# Substitutions in an antibody Fv against a Toprim domain

The target was the Toprim domain of the 65 kDa protein from Zymomonas mobilis subsp. mobilis.

Target sequence: YDLYIAESAIDAISVVGFLSPEKIKAGVKLLSTSGVRTSLTKTLRKIVEKASSVHIAYDWDAVGQRAASLLVGAIKAAFPTKKVENWLPP

Starting Fv, numbered sequentially along each chain: VH: QVQLVQSGAEVKKPGASVKVSCKASGYDFEEFEMHWVRQAPGQGLEWMGYITPDYGITKYNEKFKGKATMTSDTSASTAYMELSSLRSDDTAVYYCARIGRRTLAMEYWGQGTTVTVSS VL: DIVMTQSPSTLSASVGDRVTITCKASQSIKTLLAWYQQKPGKAPKLLISDASNLQSGVPSRFSGSGSGTEFTLTISSLQPDDFATYFCQQAMSDTPTFGQGTKLEIK

The two are predicted to dock like this:
Amino acid sequence: YDLYIAESAIDAISVVGFLSPEKIKAGVKLLSTSGVRTSLTKTLRKIVEKASSVHIAYDWDAVGQRAASLLVGAIKAAFPTKKVENWLPP
Amino acid sequence: QVQLVQSGAEVKKPGASVKVSCKASGYDFEEFEMHWVRQAPGQGLEWMGYITPDYGITKYNEKFKGKATMTSDTSASTAYMELSSLRSDDTAVYYCARIGRRTLAMEYWGQGTTVTVSS
Amino acid sequence: DIVMTQSPSTLSASVGDRVTITCKASQSIKTLLAWYQQKPGKAPKLLISDASNLQSGVPSRFSGSGSGTEFTLTISSLQPDDFATYFCQQAMSDTPTFGQGTKLEIK
């Protein structure tokens, strides 16, 4: 599945509005971290491990973007071949 | 409520080691890294590093590599920091701290553990 | 490392005064700055995150401002409980660093 990680459930649902129906049917998983995460924890690591791609959709402020950068780095360190990006809505 | 409760004060001789504990409660211990911060007497604060409890991944401030070793016991919700080859300039208060969900700052602090190294 | 410089190092003031404490970063940290209060023998207490976001339970007389390299902590009307040491901390780099502290004393 293609994983999208947002700060809140409302933010995660908002991501769906930017995805094509074909992409959603192919497999999308939405996750809220209820705030930001900067490292891979037990639960988050398991979900990321199963994903074919990971998209960090944190808020566009300094805190959100710094946390996204750290989390991208942590995912690449744990899964060097994983497709991971700081996702920006079109 | 998030609580971080640290082990008691320690008095050590130069060359000894000490292991400070930090027991966490009120949150899922495995969901956050644990940070350690040093404060020498009458001095400011220095970030020492962190550990992720679930996989034991650590990041150290380069200043403390080889001095500090951070570990955790997830079954006990407890983080540890061991200081080796103690010298008198290792005398300080050592804090554990956890970041907040949206702050990227140390929102929760242990009460501190005073380590005194004297001959 | 990003060097955080506070001024003044010591500030004497009276109850009711408006006080400001300045923190300067050696490079831009955007708004990724926190302010802490510490009383003798106690752990630091987070007051403000992200330059201006007041923590829950912190009195509204505390405020923070700034971005880039210069930041201020303001106490609008000093109370007896506010006499303490204050630290800023940057959260921009992989190695968080603190200012050297500002001791706020009774005049």
């Amino acid at each position: 599945y293609d994983l999208y990680i947002a700060e809140s459930a409302i933010d995660a649902i908002s991501v769906v509005g930017f995805l094509s129906p074909e992409k959603i049917k192919a497999g999308v998983k939405l996750l809220s971290t209820s705030g930001v995460r900067t490292s891979l924890t037990k639960t988050l690591r398991k979900i990321v491990e199963k994903a074919s791609s990971v998209h960090i959709a944190y808020d566009w402020d300094a805190v959100g973007q710094r946390a996204a950068s750290l989390l991208v780095g942590a995912i690449k360190a744990a899964f060097p071949t994983k497709k991971v990006e700081n996702w920006l809505p079109p | 409520q998030v609580q971080l409760v640290q082990s008691g004060a320690e008095v050590k001789k130069p060359g000894a080691s000490v292991k400070v504990s930090c027991k966490a409660s009120g949150y899922d211990f495995e969901e956050f890294e644990m940070h350690w911060v040093r404060q020498a007497p009458g001095q400011g604060l220095e970030w020492m590093g962190y550990i992720t409890p679930d996989y034991g991944i650590t990041k150290y401030n380069e200043k403390f590599k080889g001095k500090a070793t951070m570990t955790s016991d997830t079954s006990a919700s407890t983080a540890y920091m061991e200081l080796s080859s103690l010298r008198s300039d290792d005398t300080a208060v050592y804090y554990c701290a956890r970041i907040g969900r949206r702050t990227l700052a140390m929102e929760y602090w242990g009460q501190g553990t005073t380590v005194t190294v004297s001959s | 490392d990003i060097v955080m410089t506070q001024s003044p190092s010591t500030l004497s003031a009276s109850v009711g005064d408006r006080v400001t404490i300045t923190c300067k970063a050696s490079q831009s940290i955007k708004t990724l700055l926190a302010w802490y209060q510490q009383k003798p023998g106690k752990a630091p207490k987070l007051l403000i995150s992200d330059a201006s976001n007041l923590q829950s339970g912190v009195p509204s007389r505390f405020s923070g401002s700034g971005s880039g390299t210069e930041f201020t902590l303001t106490i609008s009307s000093l109370q007896p409980d506010d006499f303490a040491t204050y630290f800023c901390q940057q959260a921009m780099s992989d190695t968080p660093t603190f200012g050297q502290g500002t001791k706020l004393e009774i005049k």

All structures and outcomes here were computed predictions, untested by experiment.

## Step 1: VH R102K + VL A91V

This pair was predicted to diminish binding relative to the starting design, the first reference. VH R102, in CDR-H3, had formed salt bridges with target E7, D59 and D61, while VL A91 had only grazed target R66. The variant could not be placed reliably. Lysine keeps the charge but may not span an acidic cluster as arginine's broad guanidinium group can, although the valine could also have contributed.

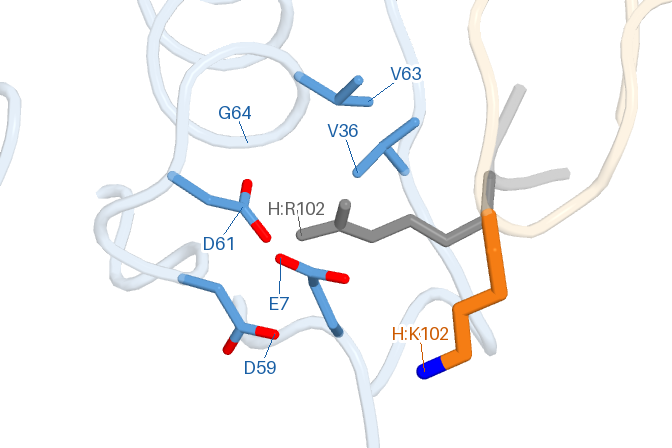
VH R102K, with the old side chain gray, the new one orange, and target residues including E7, D59 and D61 blue. These views use one predicted model apiece and draw its polar contacts as dashes; the text goes by what most predictions agree on, which may be fewer bonds.

## Step 2: VH F32P + VH R101S

Predicted binding diminished with these substitutions. VH S101 kept arginine's backbone hydrogen bond to target V36 and added contact with G35, while VH P32 lost phenylalanine's faint contacts. Salt bridges from VH R102 to target D59 and from VL D94 to target R66 disappeared. Proline may have distorted CDR-H1, but its effect was not isolated.

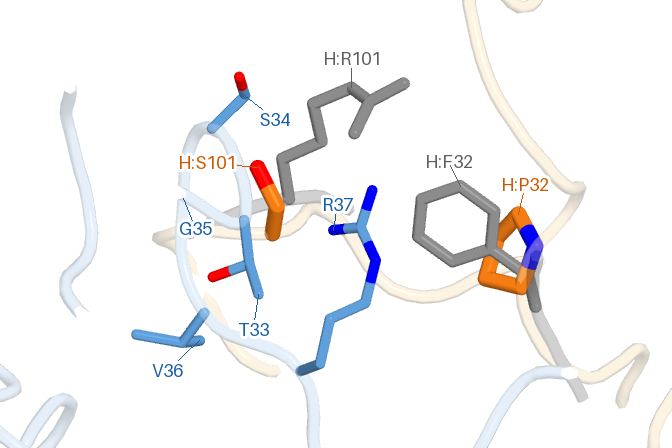
VH F32P + VH R101S beside target G35, V36 and R37.

## Step 3: VH F32V + VH D54E

Together, these changes were expected to diminish binding. VH D54, in CDR-H2, had rested against target T41 and K42 and hydrogen-bonded to the K42 backbone, whereas VH F32 had made little contact. With no dependable model of the new complex, the cause remained unclear.

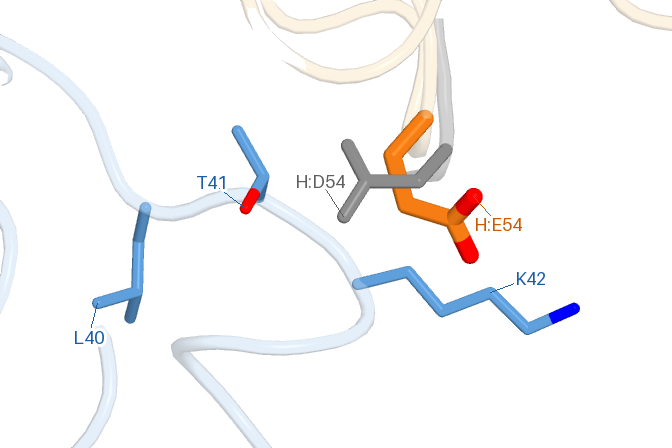
VH D54E near target L40, T41 and K42.

## Step 4: VH E31Q + VH E33T

Replacing both CDR-H1 glutamates diminished modelled binding. VH E31 had hydrogen-bonded to target T41, and VH E33 to target T38 and S39. The new arrangement was uncertain. Carboxylates accept hydrogen bonds well from hydroxyl groups, so the lost charges or threonine's shorter reach may have mattered.

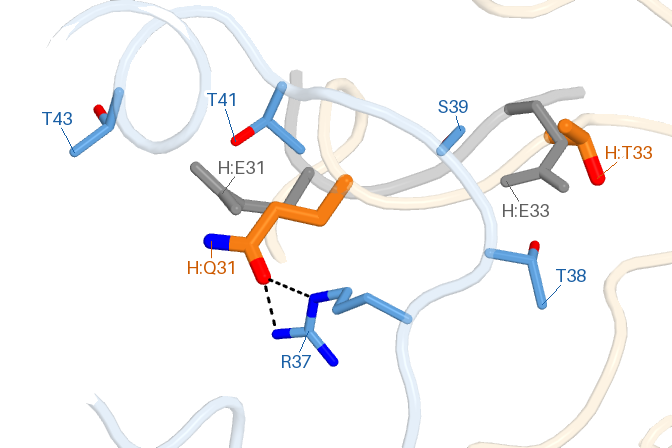
VH E31Q + VH E33T with target T38, S39 and T41.

## Step 5: VH E30Y + VH F32Y

The tyrosines left predicted binding about the same and were not kept. Where glutamate had made only glancing contact, VH Y30 lay against target K42 and formed a backbone hydrogen bond with it. VH Y32 stayed peripheral. VH D54 lost its own bond to that target lysine, so gains and losses may have cancelled.

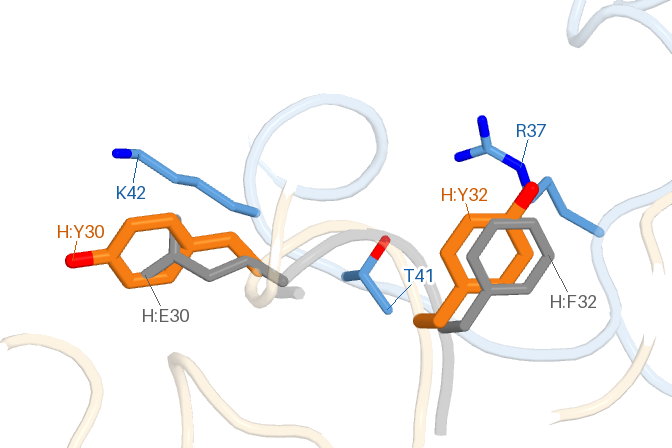
VH E30Y + VH F32Y near target R37, T41 and K42.

## Step 6: VH R101I + VL T31D

Computed binding was essentially unchanged, and the reference stood. VH I101 preserved the backbone bond to target V36 while removing a positive charge near target R37. VL D31, like the threonine before it, only brushed target A62. Relieving charge repulsion was apparently not enough in this combination.

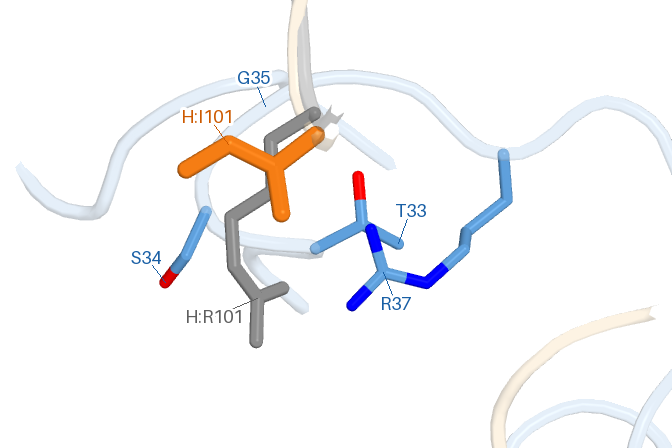
VH R101I beside target S34, G35 and R37.

## Step 7: VH R101A + VH R102I

Removing both CDR-H3 arginines was predicted to diminish binding. No reliable bound arrangement emerged. Isoleucine cannot replace the salt bridges from VH R102 to target E7, D59 and D61, which offered a likely explanation, though the alanine's share was unknown.

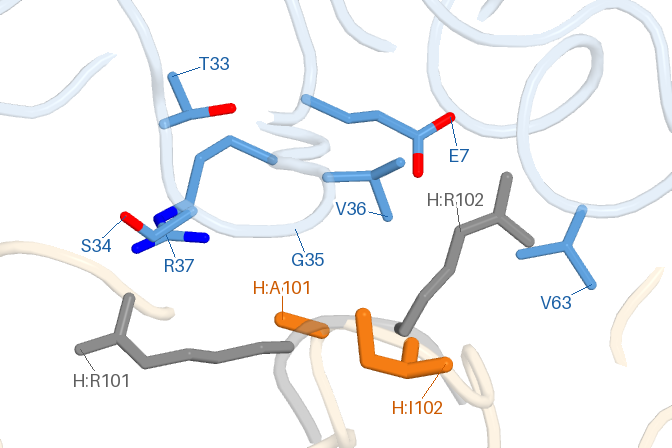
VH R101A + VH R102I with target E7, V36, R37 and V63.

## Step 8: VH F32Y + VH T52V

This pair was predicted to boost binding and became the reference. VH T52 had hardly reached target S39, whereas the similarly shaped but nonpolar valine settled against target T41. VH Y32 remained marginal. Nearby, VH E30 gained a backbone hydrogen bond to target K42, and VH E31 added bonds to target T41 and T43.

A better fit along this stretch may have outweighed the losses: VH D54 gave up its contact with target T41 and its bond to K42, and VH R102 its salt bridge to target D61.

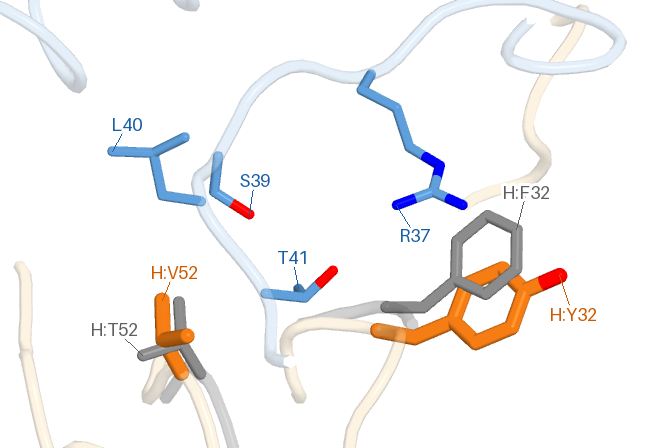
VH F32Y + VH T52V near target R37, S39 and T41.

## Step 9: VH E33T + VL L32T

Predicted binding diminished sharply against the new reference. VH E33 had hydrogen-bonded to target S39, and VL L32, in CDR-L1, had nestled against target A62, V63 and R66. The variant's position was unresolved. Threonine may have been too short for either job, but the two effects could not be separated.

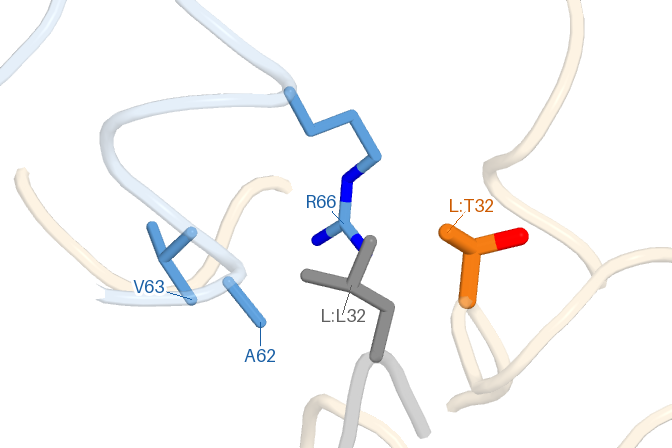
VL L32T facing target A62, V63 and R66.

## Step 10: VH R101H

Histidine made no appreciable difference to modelled binding and was not retained. Like arginine, it bonded through its backbone to target V36 and leaned on R37, to which it added a hydrogen bond. VH E31 meanwhile lost its backbone bond to target T41, possibly offsetting the gain.

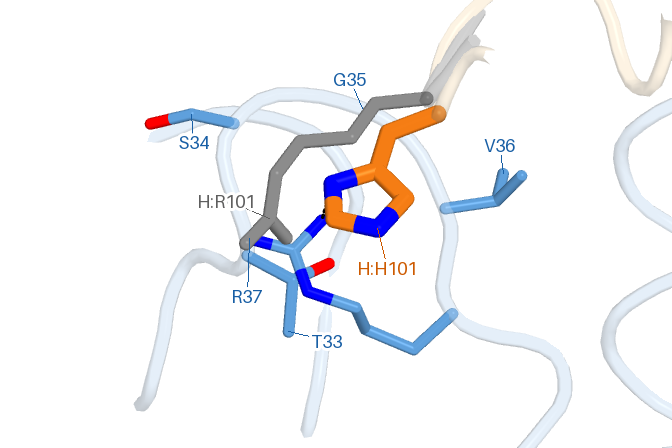
VH R101H beside target V36 and R37.

## Step 11: VH L104F

This single substitution was predicted to diminish binding greatly. The CDR-H3 leucine had fitted against target V63 and R66, and with phenylalanine no trustworthy complex was obtained. Both side chains are hydrophobic, so the ring's size or shape was the likelier problem.

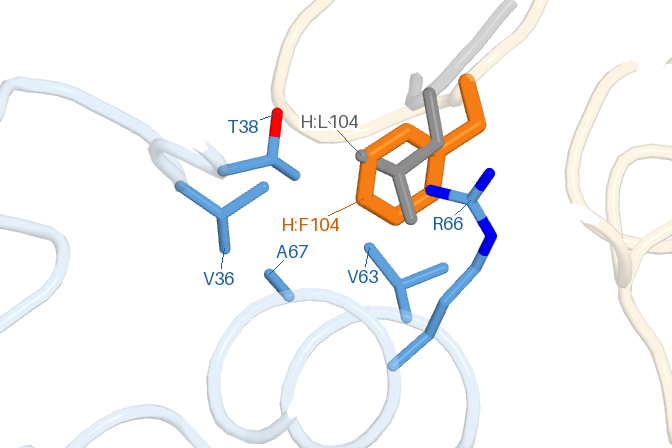
VH L104F among target T38, V63, R66 and A67.

## Step 12: VH R101N

Asparagine boosted predicted binding and was carried forward. It kept the backbone bond to target V36 and shed arginine's contact with the like-charged target R37. Next door, VH R102 regained its salt bridge to target D61 and its close fit against E7 and V63.

Charge removal alone seemed insufficient, since histidine had not helped, nor had isoleucine, serine or alanine in their pairs. A compact, neutral amide may have let the loop seat VH R102 better.

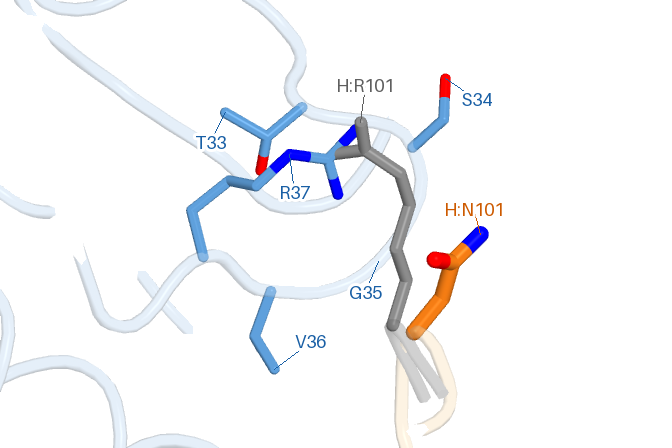
VH R101N next to target G35, V36 and R37.

## Step 13: VH I99T + VL T95P

These substitutions were predicted to boost binding, and both entered the reference. VH I99 had skimmed target T38, but neither new residue touched the target consistently. Elsewhere, VH E33 gained packing against target S39, and the VL A91 backbone hydrogen-bonded to target R66. The benefit was presumably indirect, perhaps through the shape of CDR-H3 or a stiffer CDR-L3, and could not be assigned to either change.

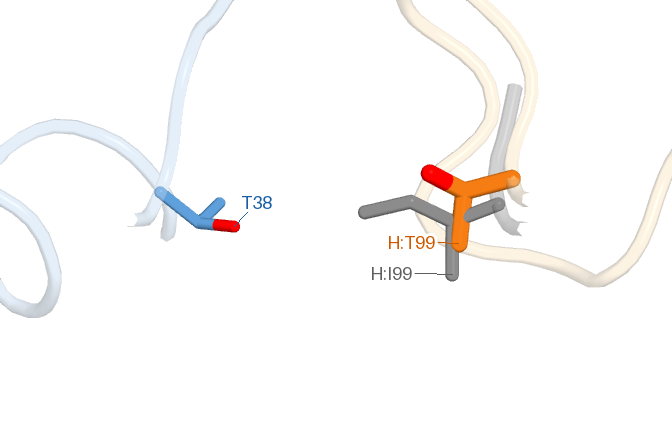
VH I99T near target T38.

## Step 14: VH E30L + VH E31W

Modelled binding diminished with this pair. VH E30 had held target K42 through a salt bridge and a backbone bond, while VH E31 had hydrogen-bonded to target T41 and T43. Leucine scarcely reached the target, and tryptophan lay against target T33 and R37 instead, bonding to R37 through its backbone. These contacts apparently did not make up for the polar network.

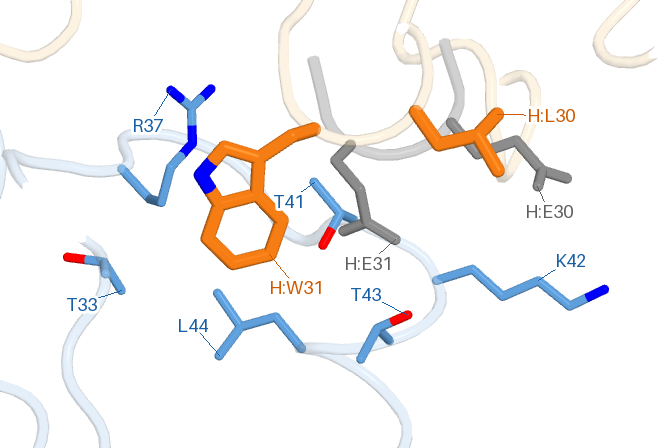
VH E30L + VH E31W with target T33, R37, T41, K42 and T43.

## Step 15: VH Y32Q + VH R102L

The combination was expected to diminish binding severely. VH L102 lost the salt bridges to target E7, D59 and D61 and only grazed G35 and V63. VH Q32 was as peripheral as tyrosine, but VH E30 and VH E31 lost backbone bonds to target K42 and T41. Leaving the acidic cluster without a partner was a plausible cause, although a disturbed CDR-H1 may have added to it.

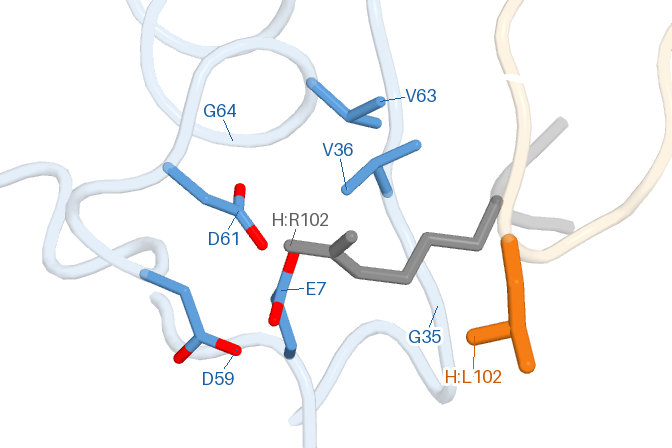
VH R102L facing target E7, D59, D61 and V63.

## Step 16: VH L104F + VL M92N

Binding was predicted to diminish with these changes. VL N92 kept methionine's backbone bond to target R66. VH F104 retained leucine's contacts with target V63 and R66 and also reached T38 and A67. The contacts did not explain the decline, but the result agreed with step 11 in suggesting that leucine fitted better.

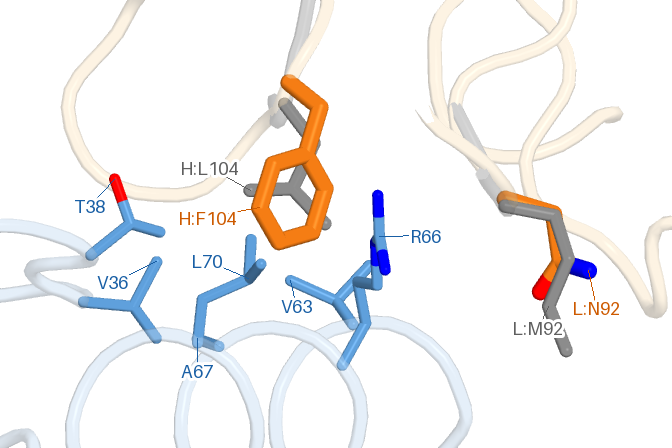
VH L104F + VL M92N around target T38, V63, R66 and A67.

## Step 17: VH Y32F + VH D54E

Predicted binding held roughly level, so the reference stayed. The restored VH F32 rested on target R37, which tyrosine had only brushed, and VH E54 lay against target K42 as aspartate had. VH Y55 also gained contact with that lysine, without evident benefit.

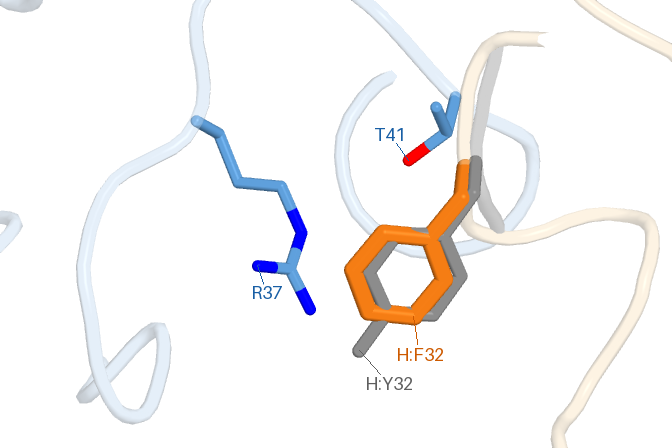
VH Y32F near target R37 and T41.

## Step 18: VH D54E

Alone, this substitution left computed binding about the same and was not adopted. Either acidic side chain sat against target K42. Read with step 17, this suggested that the hydroxyl of VH Y32 mattered little, and that VH T52V was the likelier source of the gain in step 8.

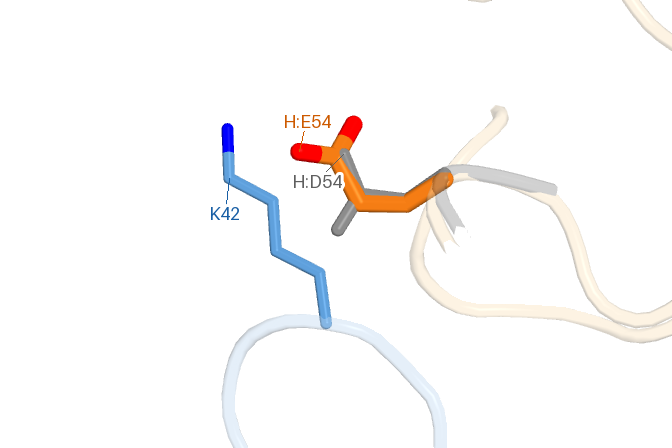
VH D54E beside target K42.

## The final design: VH F32Y + T52V + I99T + R101N and VL T95P

The best design was the reference established in step 13. Its substitutions together were predicted to boost binding greatly over the start, and its interface was modelled with confidence.

Final Fv: VH: QVQLVQSGAEVKKPGASVKVSCKASGYDFEEYEMHWVRQAPGQGLEWMGYIVPDYGITKYNEKFKGKATMTSDTSASTAYMELSSLRSDDTAVYYCARTGNRTLAMEYWGQGTTVTVSS VL: DIVMTQSPSTLSASVGDRVTITCKASQSIKTLLAWYQQKPGKAPKLLISDASNLQSGVPSRFSGSGSGTEFTLTISSLQPDDFATYFCQQAMSDPPTFGQGTKLEIK

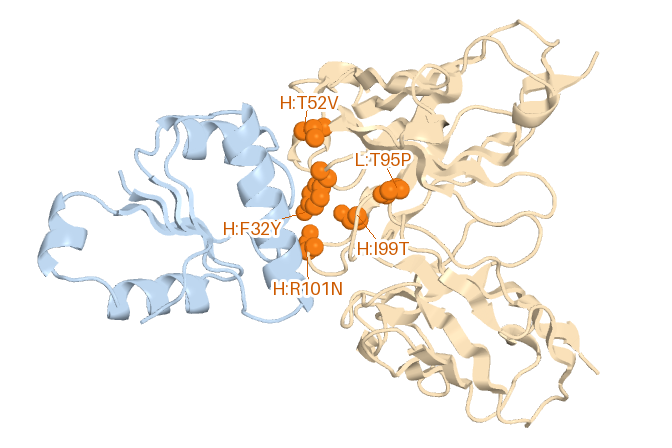
The final complex, with the target pale blue, the binder pale orange and the side chains that differ from the start as orange spheres.

## What the predictions favored

The predictions favored arginine at VH 102, facing the acidic cluster of target E7, D59 and D61, with neutral asparagine beside it at VH 101, bonded through its backbone to target V36. Along target T38 to T43, they favored hydrogen-bonding glutamates at VH 30, 31 and 33 and a small nonpolar valine at VH 52. VH 54 accepted either acidic residue, and VH 32 either phenylalanine or tyrosine.

On the target helix bearing A62, V63 and R66, the preferred design used leucines at VH 104 and VL 32. Target R66 was also held by VL D94 and the backbones of VL A91 and VL M92. VH T99 and VL P95 were favored as a pair, despite lacking steady contact.

The clearest thing to avoid was phenylalanine at VH 104. On the less direct evidence of paired substitutions, the predictions also argued against replacing VH R102, VH E31, VH E33 or VL L32, and against removing the aromatic ring at VH 32.